A binder at this site has to cover nonpolar patches on the target's helices while accommodating the glutamates, glutamines and arginines that run between and around them. The target is an ATPase from a Nitrospirota bacterium, possibly a single domain of it, and the binder is a nanobody. Structures and binding effects alike are computed by a model, not measured.

Target sequence: MFIRLIAPESLHLGFASAGVECIPVETAQDAWPVIAESIAQPDLAILLIATTIAEPWRAELEQVQASRAFPLILEIPDLAHEPPRGADILSSLMTRFGLKV

Starting nanobody: QVQLQESGGGLVQPGGSLRLSCAASGSISSNSVVGWYRQVPGKERELVATIVPPDFTTFADSARGRFTISRGNAKNTVYLQMNNLKPEDTAVYYCWSVEKGPGRRITWGQGTQVTVSS

Numbering runs sequentially along each chain and follows no antibody scheme. At the outset, the binder's CDR3 lies over target Pro33 and Glu37, while CDR2 reaches from target Trp32 to Arg68, with CDR1 and the framework also taking part. Each mutant is made from, and compared with, the best design so far, called the parent.

With Thr50Ile, in CDR2, predicted binding is far weaker. The threonine hydrogen-bonds to target Trp32, and isoleucine replaces its hydroxyl with a larger, nonpolar group. The lost bond or the added bulk may be responsible, but the mutant cannot be placed reliably on the target.

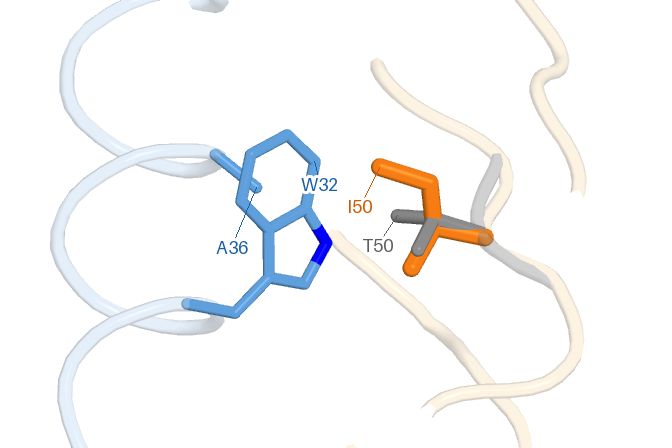
Thr50Ile is laid onto the parent's pose, with the old side chain gray, the new one orange, and target Trp32 and Ala36 blue. Throughout, dashed lines are the polar contacts of just the one model drawn; the description keeps to bonds found in a majority of the models.

Lys100Leu, in CDR3, gives a better predicted binder and becomes the parent. The lysine only grazes target Glu37 and Gln41, whereas leucine rests against Glu37 and Ala40. The backbone of binder Gly101 also gains a hydrogen bond to target Glu37, though binder Val33 and Phe56 lose some packing. A compact, nonpolar residue may suit this spot better than a long, charged one.

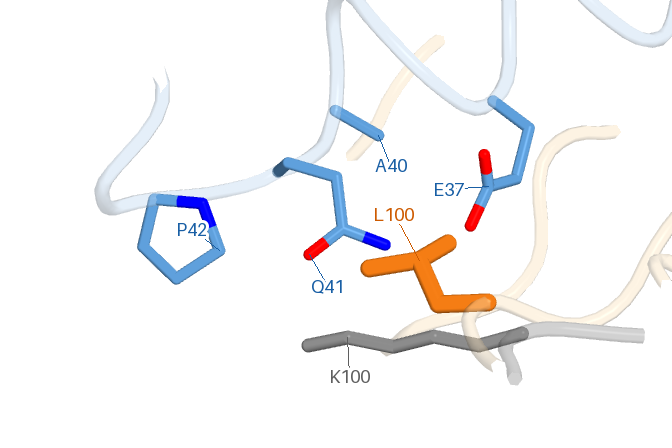
Lys100Leu is shown with target Glu37, Ala40, Gln41 and Pro42.

Leu100Pro leaves predicted affinity about the same, and leucine stays. Proline gives up the packing on target Glu37 and Ala40 and merely brushes Glu37 and Gln41. That packing therefore seems dispensable, and the shape of the loop may matter as much.

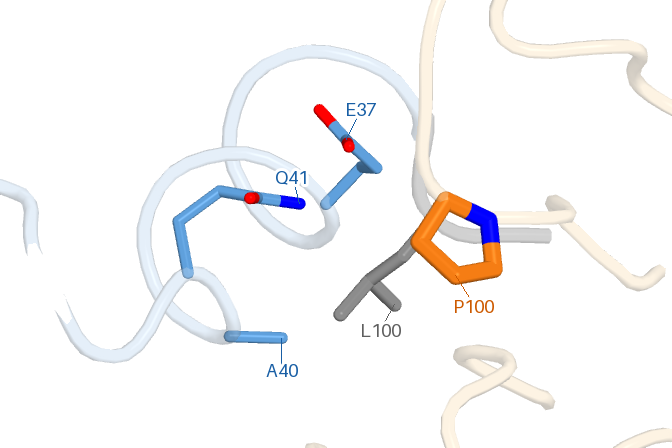
Leu100Pro appears beside target Glu37, Ala40 and Gln41.

When Leu100Glu and Arg104Asp are made together in CDR3, predicted affinity falls. Glutamate hardly reaches the target, and binder Gly101 loses its hydrogen bond. Aspartate removes a positive charge from near target Arg4, but loses contact with target Ile23 and puts a negative charge beside Glu37. Repulsion from that glutamate is plausible, although the two substitutions cannot be separated.

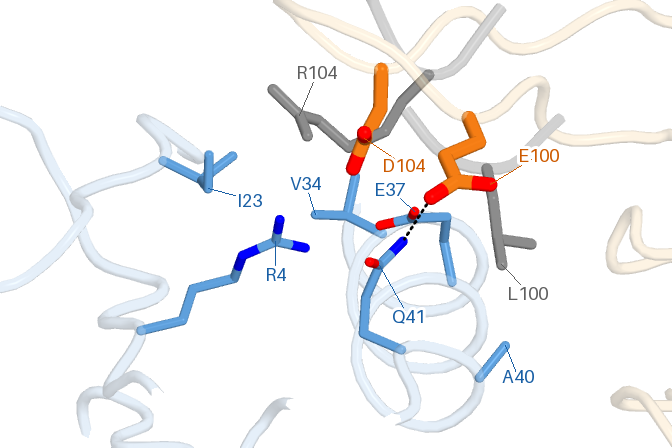
Leu100Glu and Arg104Asp are drawn with target Arg4, Ile23, Glu37 and Ala40.

The mutant combining Phe56His in CDR2 with Leu100Thr is a poorer predicted binder. Histidine stays against target Val64, leaves Arg68, and hydrogen-bonds to Ser67 and the backbone of Gln63. Threonine keeps target Glu37 but loses Ala40, while binder Arg104 gains a salt bridge to target Glu21. The new polar contacts may not repay the cost of shedding water and losing nonpolar surface.

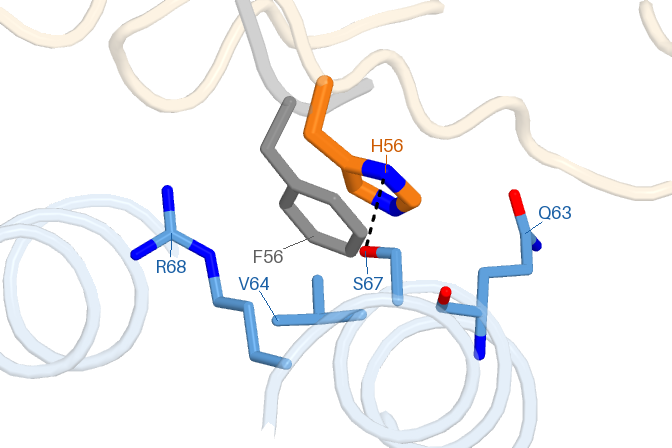
Phe56His is shown among target Gln63, Val64, Ser67 and Arg68.

Glu99Asp with Leu100Phe, both in CDR3, weakens predicted binding. Either acid at position 99 only skims target Glu37. Phenylalanine meets target Glu37 and Ala40 as leucine does, but the hydrogen bond from binder Gly101 disappears. This suggests a shift in the loop, which either substitution could cause.

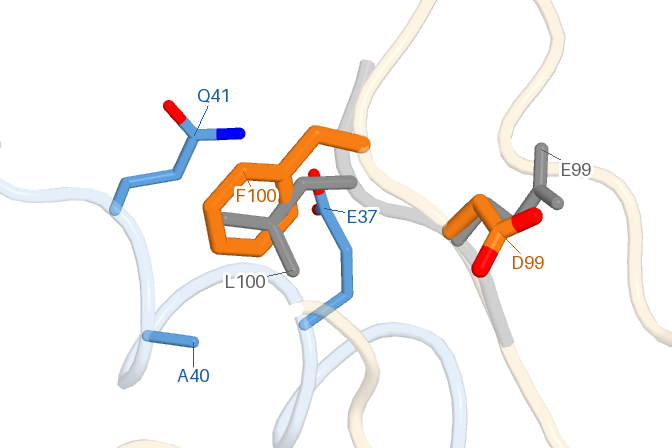
Glu99Asp and Leu100Phe appear with target Glu37, Ala40 and Gln41.

With Leu100Trp alone, predicted affinity falls. The indole keeps contact with target Ala40, but leaves Glu37 for Gln41 and Pro42. As leucine and proline both fare better, a large ring probably fits poorly at the end of this target helix.

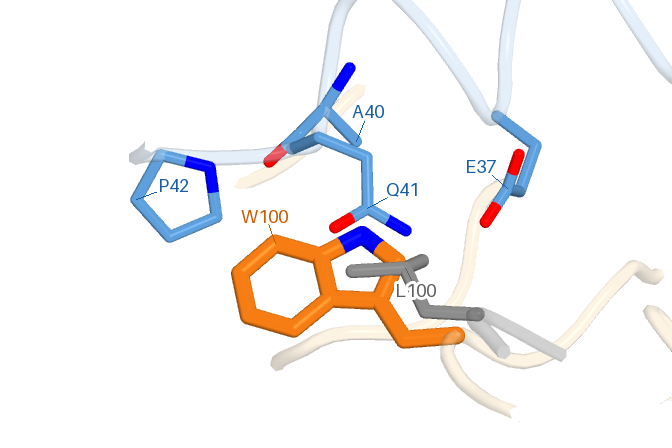
Leu100Trp is drawn beside target Glu37, Ala40, Gln41 and Pro42.

Phe56Leu makes predicted binding stronger and is carried forward. Leucine retains the ring's contacts with target Val64 and Arg68 and gives up Ser67, while the backbones of binder Val52 and Pro53 gain hydrogen bonds to target Arg68. A smaller side chain that is still nonpolar may let CDR2 settle more comfortably.

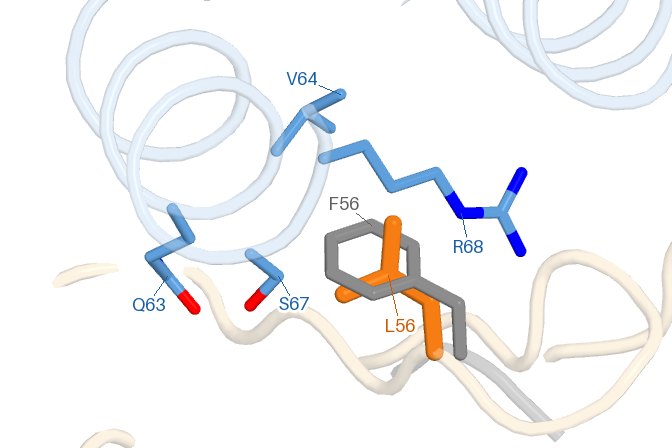
Phe56Leu is shown with target Gln63, Val64, Ser67 and Arg68.

Pro54Asp, in CDR2, has little effect on predicted binding and is not kept. Where proline scarcely meets target Arg68, aspartate forms a salt bridge. However, the backbone bonds to that arginine vanish, and binder Val52 leaves target Ile39. One way of holding the arginine seems to be traded for another.

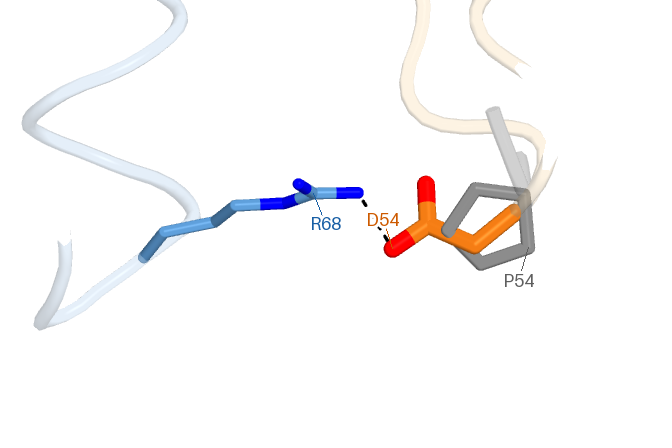
Pro54Asp appears next to target Arg68.

Predicted affinity is essentially unchanged by Phe59Leu, also in CDR2, so the parent stands. Both residues hydrogen-bond to target Gln63 through the backbone, which probably explains the indifference to the side chain. Binder Val98 loses contact with target Glu37 at no evident cost.

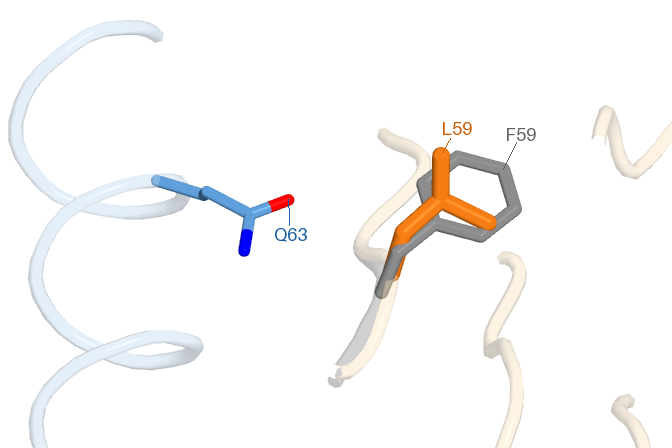
Phe59Leu is drawn with target Gln63.

Thr58Ile in CDR2 and Trp96Tyr in CDR3 together yield a better predicted binder, and both pass into the parent. Isoleucine keeps threonine's contacts with target Glu60 and Gln63 and extends to Trp32 and Val64. Tyrosine stays on target Pro33 and hydrogen-bonds to Trp32, against which the old indole packs. Binder Thr50 now leans on target Trp32 too. A closer fit around that tryptophan is a likely reason, but the credit belongs to the pair.

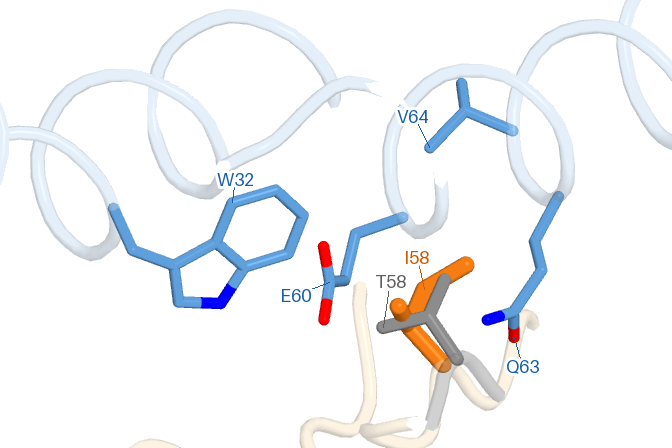
Thr58Ile is shown among target Trp32, Glu60, Gln63 and Val64.

Val52Tyr in CDR2, combined with the reversion Tyr96Trp, makes predicted affinity fall sharply. Position 52 exchanges target Ala40 for Ala36 and loses its backbone bond to Arg68, and position 96 loses its bond to target Trp32. Binder Thr50, Leu56 and Val98 also shed packing, although framework Tyr37 gains contacts. Such scattered changes suggest that added bulk shifts the whole nanobody.

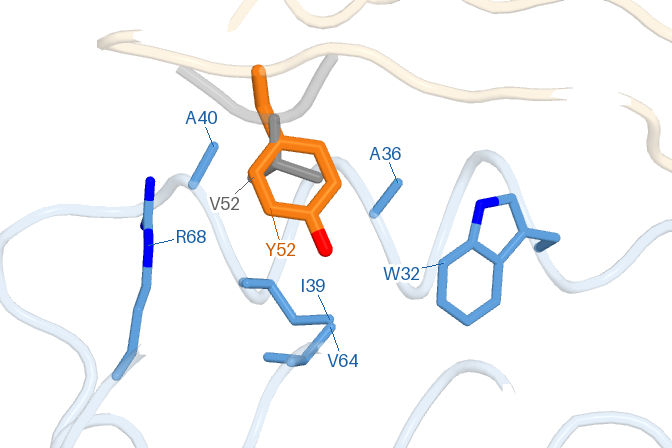
Val52Tyr appears with target Ala36, Ile39, Ala40 and Arg68.

The CDR2 mutant Pro53Val matches the parent in predicted binding, or nearly so, and is set aside. Valine covers target Ala40 as proline does, but binder positions 52 and 53 lose their backbone bonds to target Arg68. Those bonds may be worth little, or a new contact between binder Val52 and target Ala36 may compensate.

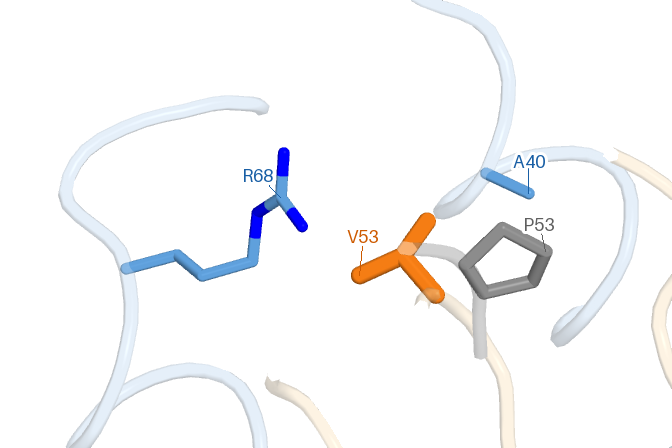
Pro53Val is drawn beside target Ala40 and Arg68.

Pairing Val33Tyr in CDR1 with Phe59His gives a far poorer predicted binder. In the parent, the valine sits against target Ala36 and the phenylalanine's backbone bonds to target Gln63. The mutant has no trustworthy modelled arrangement. Crowding by tyrosine against the helix is a reasonable guess, since position 59 tolerates leucine, but neither substitution is tested alone.

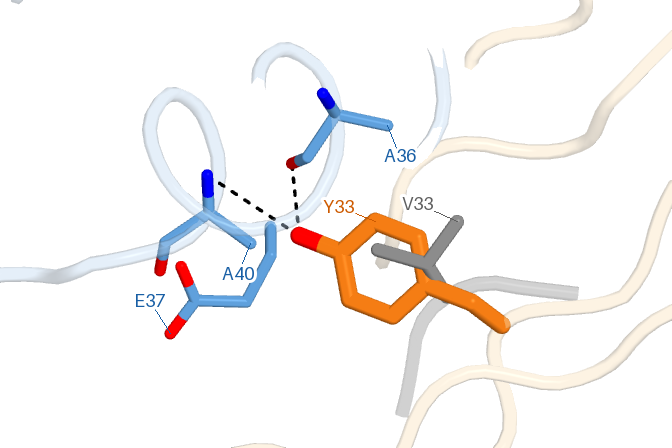
Val33Tyr is shown with target Ala36, Glu37 and Ala40.

With Glu99Ser, predicted affinity holds about level, and glutamate is retained. Both side chains make only glancing contact with target Glu37, so the charge at this position appears to matter little.

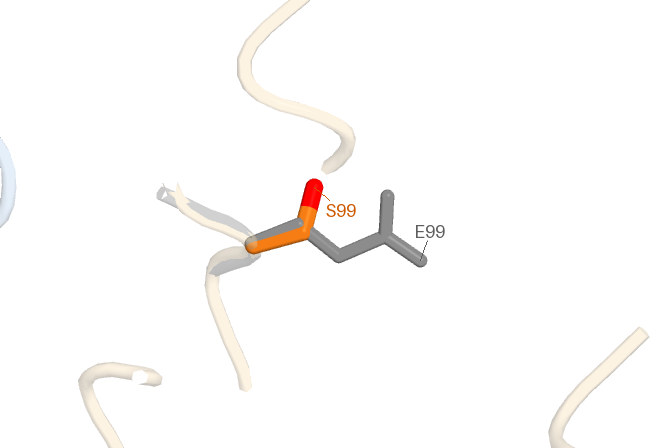
Glu99Ser is shown with no target residue near enough to draw.

Predicted binding is weaker for Tyr96Trp with Arg104Val. Tryptophan again packs against target Trp32 without the hydrogen bond, and binder Thr50 loses its packing there. Valine avoids the like charge near target Arg4, keeps Ile23, and swaps Glu37 for Val34. The result is consistent with a preference for tyrosine at 96, though losing the arginine could also contribute.

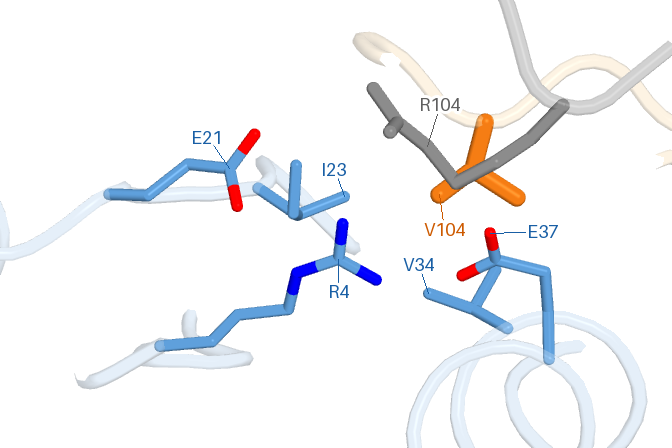
Arg104Val appears among target Arg4, Ile23, Val34 and Glu37.

Val52Tyr on its own makes predicted binding far weaker. Valine fits against target Ile39 and Ala40, whereas the mutant's placement is too uncertain to assign contacts. The substitution is thus damaging without any change at 96, probably because there is too little room for a ring.

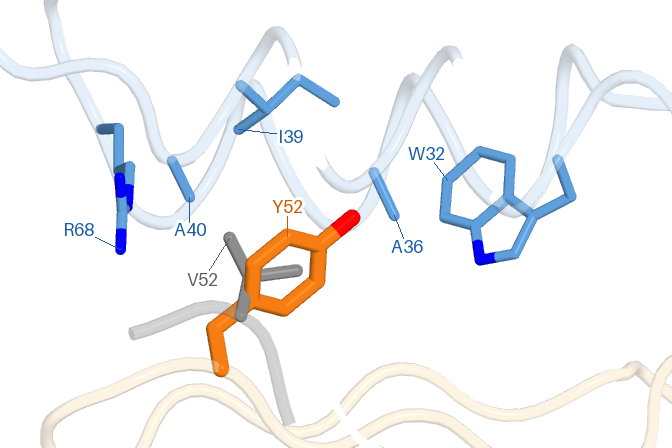
Val52Tyr is drawn with target Trp32, Ala36, Ile39, Ala40 and Arg68.

Phe59Arg with Tyr96Ala lowers predicted affinity. Arginine preserves the backbone bond to target Gln63, although binder Arg64 loses its contact there. Alanine has no lasting hold on target Trp32 or Pro33, and binder Thr50 again loses packing. Removing the ring at 96 is the likelier cause, though it is not isolated.

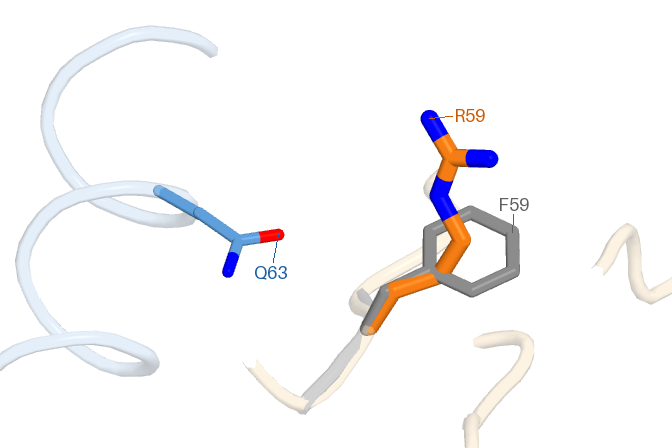
Phe59Arg is shown beside target Gln63.

Thr57His, in CDR2, is neither a better nor a poorer predicted binder, and the parent is kept. Both residues lie at the fringe of target Gln63, which suggests that this side chain has little part in the interface.

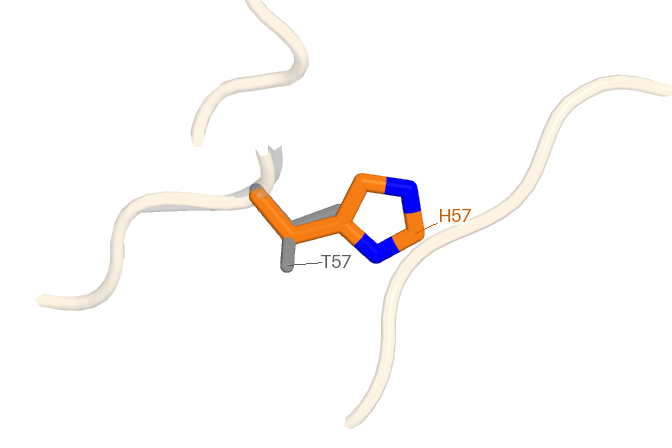
Thr57His appears with no target residue close enough to include.

The best design overall carries Phe56Leu, Thr58Ile, Trp96Tyr and Lys100Leu. Its predicted binding is far stronger than that of the starting nanobody, and its interface is modelled with confidence.

Final sequence: QVQLQESGGGLVQPGGSLRLSCAASGSISSNSVVGWYRQVPGKERELVATIVPPDLTIFADSARGRFTISRGNAKNTVYLQMNNLKPEDTAVYYCYSVELGPGRRITWGQGTQVTVSS

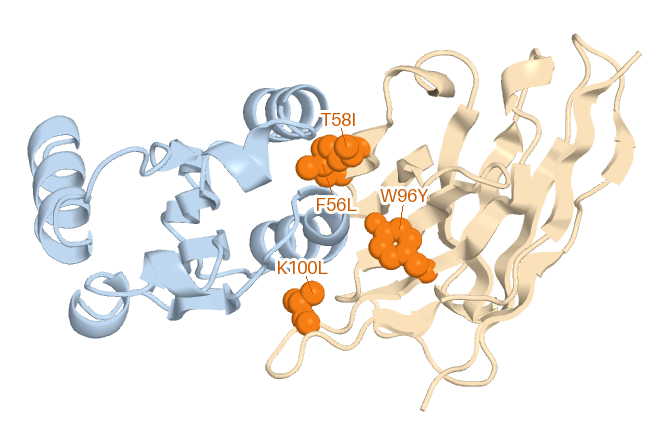
The whole final complex is shown with the target pale blue, the binder pale orange, and the side chains that differ from the start as orange spheres.

The predictions favor a binder that surrounds target Trp32 with both packing and hydrogen bonds. On the binder, that means a small hydroxyl side chain at 50, and isoleucine at 58 together with tyrosine at 96, supported by framework Leu47. Elsewhere they favor modest aliphatic side chains: valine at 52 against target Ile39 and Ala40, leucine at 56 against target Val64 and Arg68, and leucine or proline at 100 near target Glu37. Binder Val33, against target Ala36, probably needs to stay small as well.

The clearest things to avoid are isoleucine at 50 and tyrosine at 52, followed by tryptophan at 100. Evidence from paired substitutions also argues against tyrosine at 33, alanine at 96, and acids at 100 and 104. Single substitutions at binder positions 53, 54, 57, 59 and 99 leave predicted affinity about where it is, even when one adds a salt bridge, so close fit at the central positions appears to count for more than extra polar contacts around the rim.